User: The target is a DUF3489 domain-containing protein from Sphingomonadales, possibly just one domain of it. The binder is an antibody Fv.

Target: MSRTTRKAAEQANTSPEPTTKIGTVTALLQRKIGATLAEMMDATGWQPHSTRAVLTGLRKKGHVLEKSKRDDATCYRIVELA

Starting design: VH: QVQLQESGPGLVAPSQSLSITCTVSGFSLTSSDFNWVRQPPGKGLEWLGMILSSNKIDYNSALKSRLSISKDNSKSQVFLKMNSLHTDDTARYYCARFSSVGLNYWGQGTTVTVSS VL: DIVLTQSPASLSASVGETVTITCRASGNIGGLLAWYQQKQGKSPQLLVYYAKKLADGVPSRFSGSGSGTQYSLKINSLQPDDFGSYYCQHAWKDWTFGGGTKLEIK

Where is the site?

Expert: It spans the target's helical A27, L28, E39 and D42, loop residues R31 to I33 and D71, and strand residues R70 and R77. Numbering runs sequentially along each chain. All structures and outcomes here are computed by a model, not measured.

User: What happens with heavy-chain K56H and light-chain Y50K and K93H?

Expert: K56 pairs with target E66 but lies near the like-charged R77. Y50 rests on target L28, D42 and A43, while K93 grazes Q30 and K32. The model finds this variant far less likely to bind and cannot place it reliably. Losing Y50's broad contact is one possible cause.

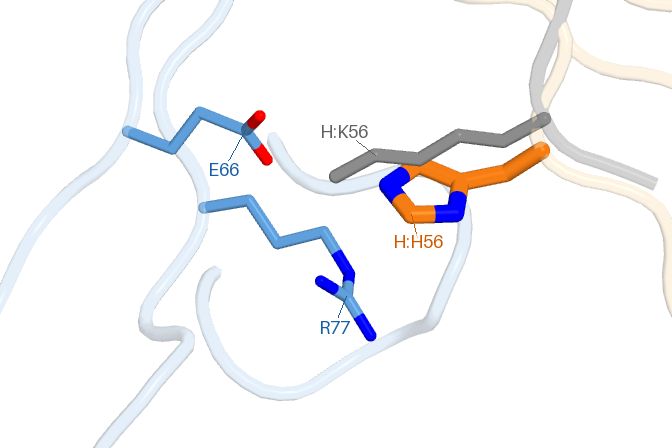
Heavy-chain K56H overlaid on the earlier pose near target E66 and R77, with the old side chain gray, the new orange and target residues blue. Dashes in these pictures mark polar contacts in a single prediction; the text follows the consensus of the predictions, so the two can differ.

User: And heavy-chain L52I with light-chain L32R and K53H?

Expert: L52 brushes target K32 and I33, L32 sits against A27 and L28, and K53 forms a salt bridge with D42. Predicted binding becomes much less likely, with no dependable pose. Burying arginine against a nonpolar patch could be costly, as could losing the bridge.

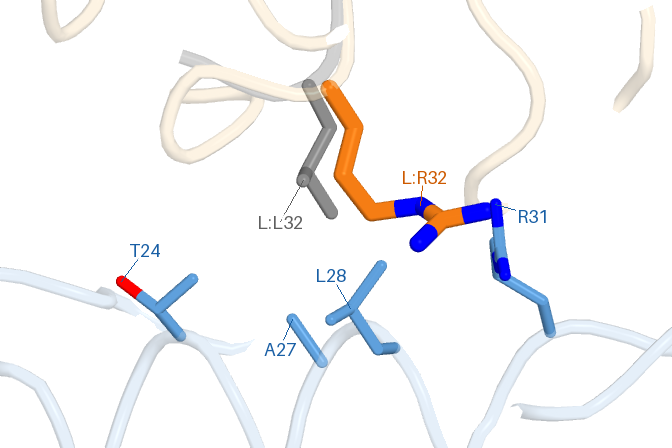
Light-chain L32R overlaid on the earlier pose near target A27, L28 and R31.

User: What about heavy-chain F27K with light-chain Y50Q?

Expert: F27 only skims target D71, whereas Y50 covers L28, D42 and A43. By the model, the pair is less likely to bind. K27 stays peripheral and Q50 keeps only A43, suggesting that glutamine cannot replace the ring's surface.

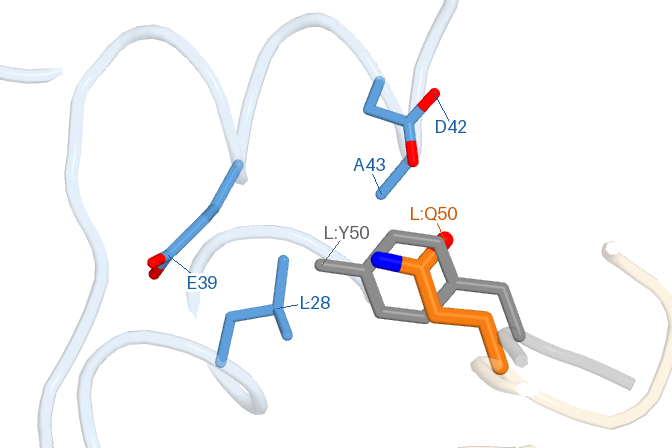
Light-chain Y50Q with target L28, D42 and A43.

User: How do heavy-chain D33W and M50S fare with light-chain W92L?

Expert: D33 touches target I33 and pairs with R70, M50 meets K32, and W92 spreads over S15, P16, A27, Q30 and R31. The modelled chance of binding drops sharply. No reliable pose emerges, so contacts cannot identify the cause.

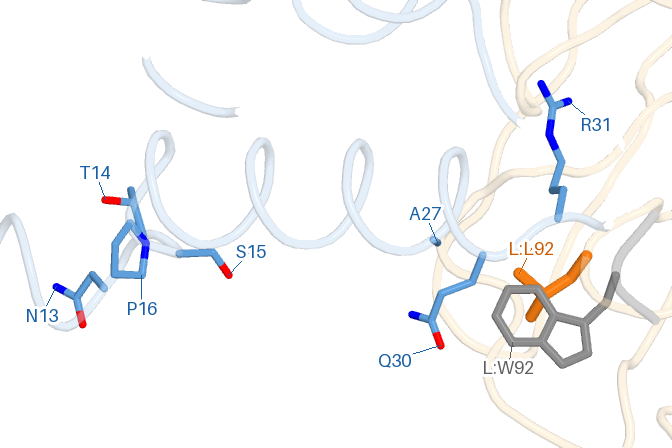
Light-chain W92L near target P16, A27, Q30 and R31.

User: What comes of heavy-chain K56E and F98Y with light-chain G30Y?

Expert: K56 lies between target E66 and R77, F98 leans on I33 and R70, and G30 hardly reaches P18 and T24. This combination is more likely to bind, by the model, and becomes the working design. E56 forms salt bridges with target K32 and R77, Y98 adds a hydrogen bond to R31, and Y30 lies against A27. Better charge matching and added contact may both help.

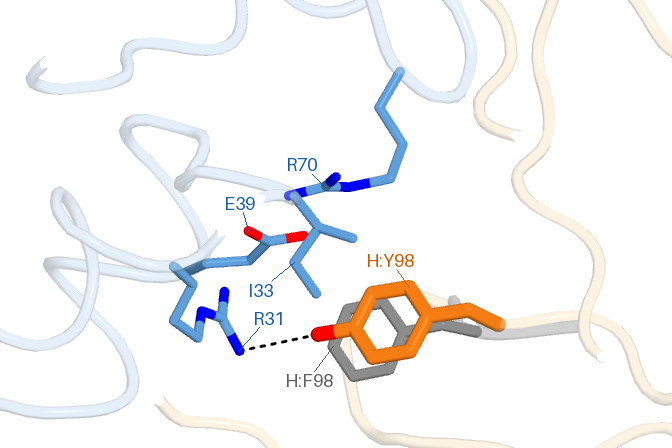
Heavy-chain F98Y with target R31, I33 and R70.

User: From there, what of heavy-chain L52V and E56W with light-chain L32Y?

Expert: L52 contacts target K32 and I33, E56 bridges K32 and R77, and L32 meets A27, L28 and R31. The predicted likelihood of binding holds about level, so the working design stays. The pose shifts: V52 makes little contact, W56 lies on target E66, R77 and V79, and Y32 keeps L28 and R31. New contacts, including heavy-chain D33 pairing with target R77, may offset those lost.

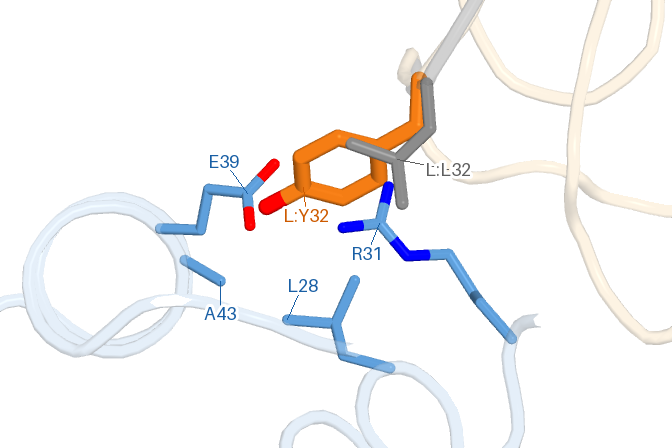
Light-chain L32Y near target L28 and R31, with the old binder overlaid on the new pose.

User: How about heavy-chain D33V and N55S?

Expert: D33 has a salt bridge to target R70, and N55 has no lasting contact. The model rates the result more likely to bind, and both changes carry forward. V33 nestles against target I33 and R70, S55 stays free, and heavy-chain S32 gains a hydrogen bond to D71. Compact nonpolar packing may suit this spot better than charge.

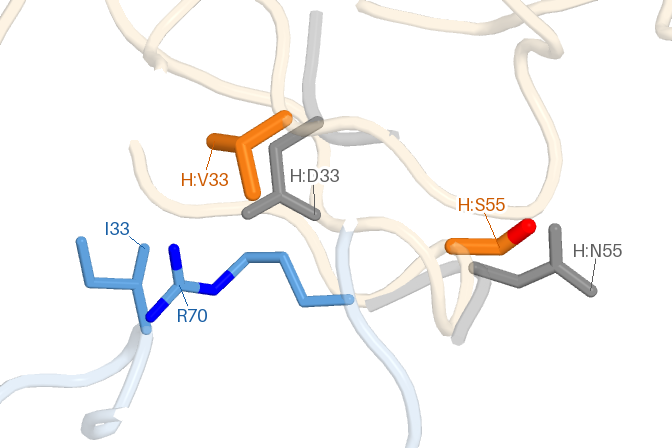
Heavy-chain D33V and N55S with target I33 and R70.

User: What follows from heavy-chain S100R with light-chain Y30L and W95F?

Expert: S100 touches target E39 and W95 touches I33. Y30 covers A27 and makes a backbone hydrogen bond to T24. Binding is far less likely in this prediction. R100 pairs with target D42, but light-chain Y49 loses its hold there. L30 moves to target P18, and F95 keeps I33. Arginine may be disrupting the arrangement around D42.

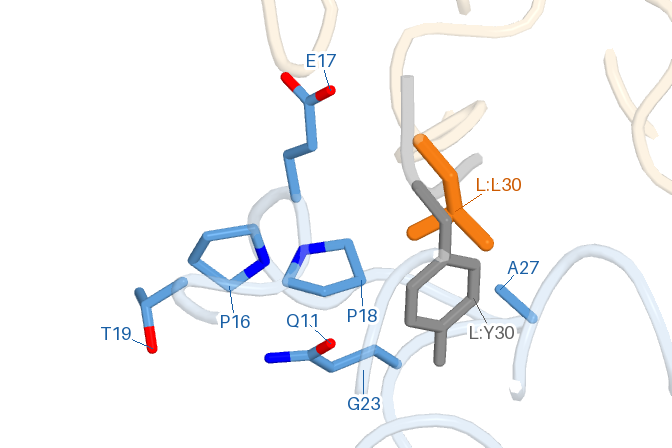
Light-chain Y30L near target P18, G23 and A27.

User: And heavy-chain L52Q and S100H with light-chain Y30K?

Expert: L52 sits on target I33, S100 on E39, and Y30 by T24 and A27. The model sees about the same chance of binding, and the changes are set aside. The new residues keep I33, E39 and A27, respectively. Q52 adds a hydrogen bond to target K32's backbone, perhaps balancing the one lost at T24.

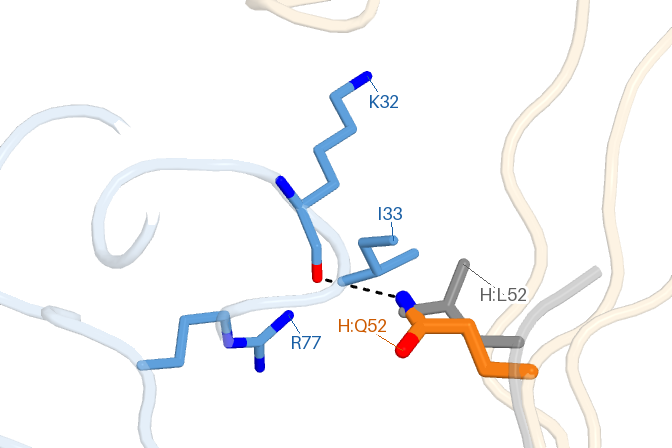
Heavy-chain L52Q with target K32 and I33.

User: What do light-chain Y30N and Y50D do?

Expert: Y30 engages target T24 and A27, and Y50 spans L28, D42 and A43. This variant is much less likely to bind, according to the model. N30 keeps only A27, while D50 gives up the ring's packing and puts a negative charge beside D42, where repulsion probably hurts.

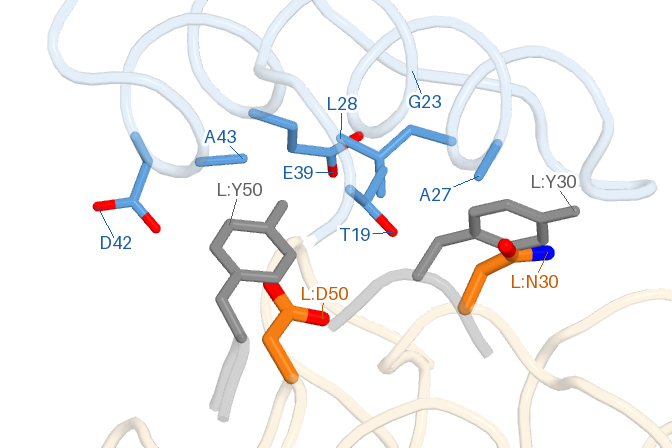
Light-chain Y50D and Y30N with target A27, L28, D42 and A43.

User: How does heavy-chain I57T with light-chain W92G turn out?

Expert: I57 has no consistent contact, while W92 rests on target A27 and hydrogen-bonds to its backbone. Binding becomes more likely, by the model, making this the working design. T57 merely grazes target K32, and G92 grazes R31. However, light-chain Y30 gains target G23, heavy-chain E56 packs against K32, and heavy-chain Y98 hydrogen-bonds to E39. Removing the bulky ring may let other residues settle closer.

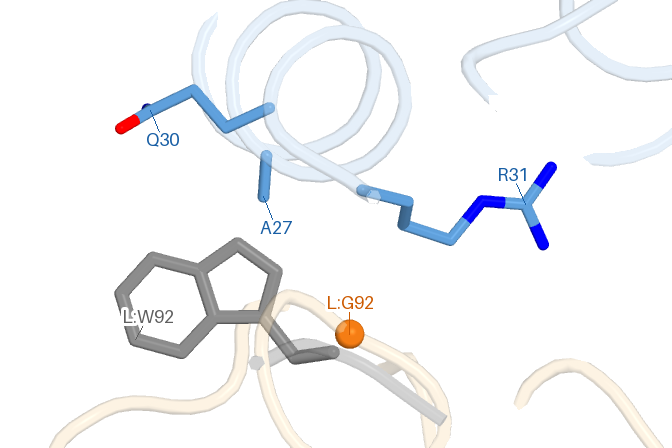
Light-chain W92G with target A27, Q30 and R31.

User: What about light-chain L32Y, Y49V and Y50H?

Expert: L32 meets target A27 and L28, Y49 hydrogen-bonds to D42, and Y50 covers L28, D42 and A43. The computed likelihood of binding falls steeply, and the pose is uncertain. L32Y was tolerated earlier in different company, so suspicion falls more on losing the tyrosines at D42.

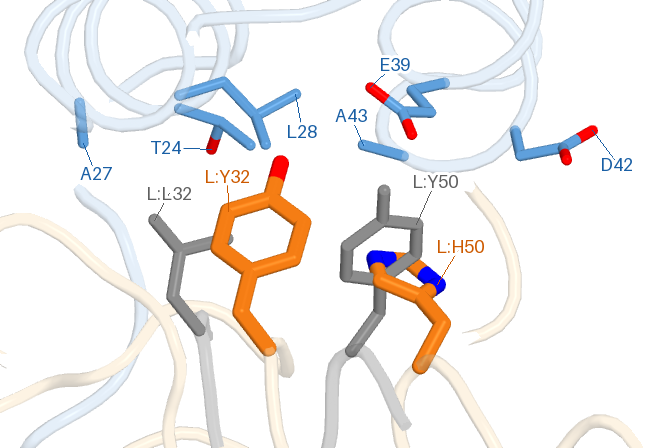
Light-chain L32Y and Y50H near target A27, L28, D42 and A43.

User: And heavy-chain T30S and S53P with light-chain D94T?

Expert: Only S53 reaches the target, lightly, at K69. The variant is predicted to be about as likely to bind, and is not kept. P53 skims target K69 and R70 while the other two remain uninvolved, which fits their peripheral positions.

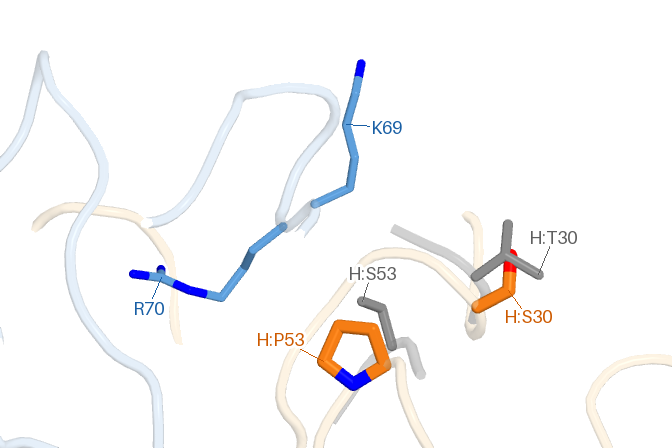
Heavy-chain S53P and T30S with target K69 and R70.

User: What happens with light-chain Y30T and A91K?

Expert: Y30 lies along target G23, T24 and A27, and A91 just reaches R31. The model makes binding far less likely. T30 keeps the backbone hydrogen bond to T24 but loses the packing, and K91 hardly touches R31. Lysine may fit poorly near that arginine, though the contacts do not settle it.

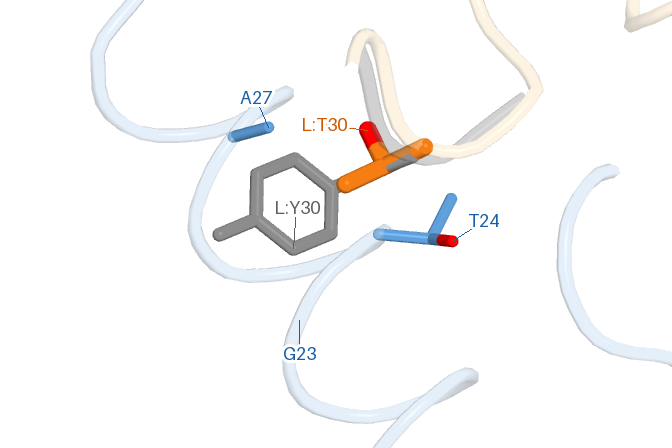
Light-chain Y30T with target G23, T24 and A27.

User: How about heavy-chain R97P with light-chain Y30L?

Expert: R97 forms a salt bridge with target D71, and Y30 covers G23, T24 and A27. The modelled chance of binding is essentially unchanged, so the working design stands. P97 loses contact, and L30 keeps only the backbone bond to T24. The contacts do not explain this tolerance, but it suggests that accompanying changes mattered in the rounds where replacing Y30 fared badly.

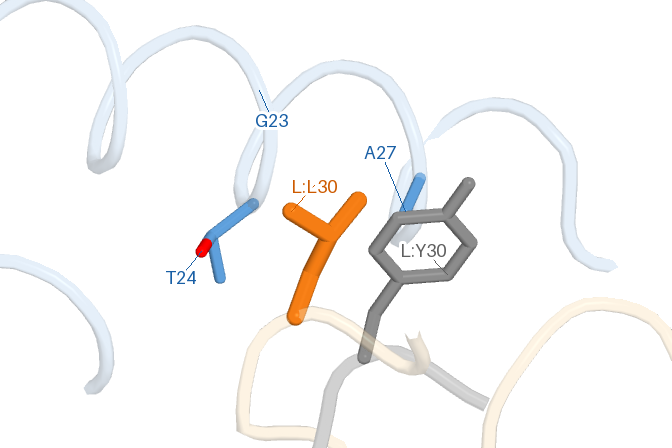
Light-chain Y30L with target G23, T24 and A27.

User: Which design is best overall?

Expert: It carries heavy-chain D33V, N55S, K56E, I57T and F98Y, plus light-chain G30Y and W92G. By the model, it is far more likely to bind than the start, with a confidently predicted interface.

Final design: VH: QVQLQESGPGLVAPSQSLSITCTVSGFSLTSSVFNWVRQPPGKGLEWLGMILSSSETDYNSALKSRLSISKDNSKSQVFLKMNSLHTDDTARYYCARYSSVGLNYWGQGTTVTVSS VL: DIVLTQSPASLSASVGETVTITCRASGNIYGLLAWYQQKQGKSPQLLVYYAKKLADGVPSRFSGSGSGTQYSLKINSLQPDDFGSYYCQHAGKDWTFGGGTKLEIK

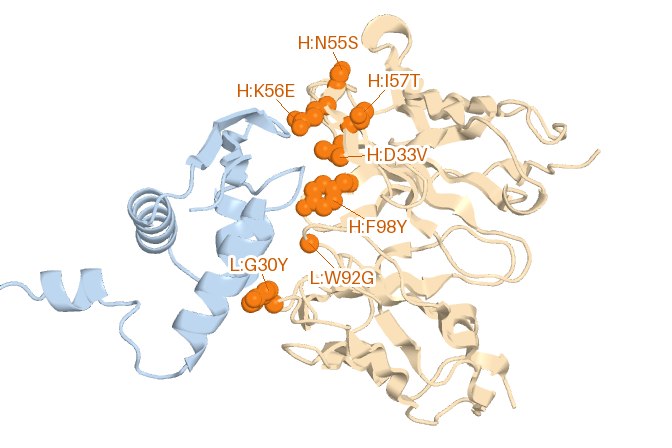
The final complex, with the target pale blue, the binder pale orange and side chains that differ from the start as orange spheres.

User: What does this target want from a binder?

Expert: No change was tested alone, so individual credit is inferred. Around target L28, D42 and A43, the predictions favor light-chain tyrosines at 49 and 50, lysine at 53 and an uncharged, hydrophobic residue at 32. Every round replacing light-chain Y50 fares worse.

Around target I33, they favor nonpolar packing from heavy-chain V33, M50 and L52 and light-chain W95. Heavy-chain Y98 adds hydrogen bonds to target R31 and E39, and an acidic heavy-chain 56 complements K32 and R77. Light-chain 92 can be tiny, while light-chain Y30 and heavy-chain R97 make contacts but appear replaceable.

The predictions argue against an acid facing target D42, and more tentatively against tryptophan at heavy-chain 33, arginine at heavy-chain 100, and positive charges at light-chain 32 or 91.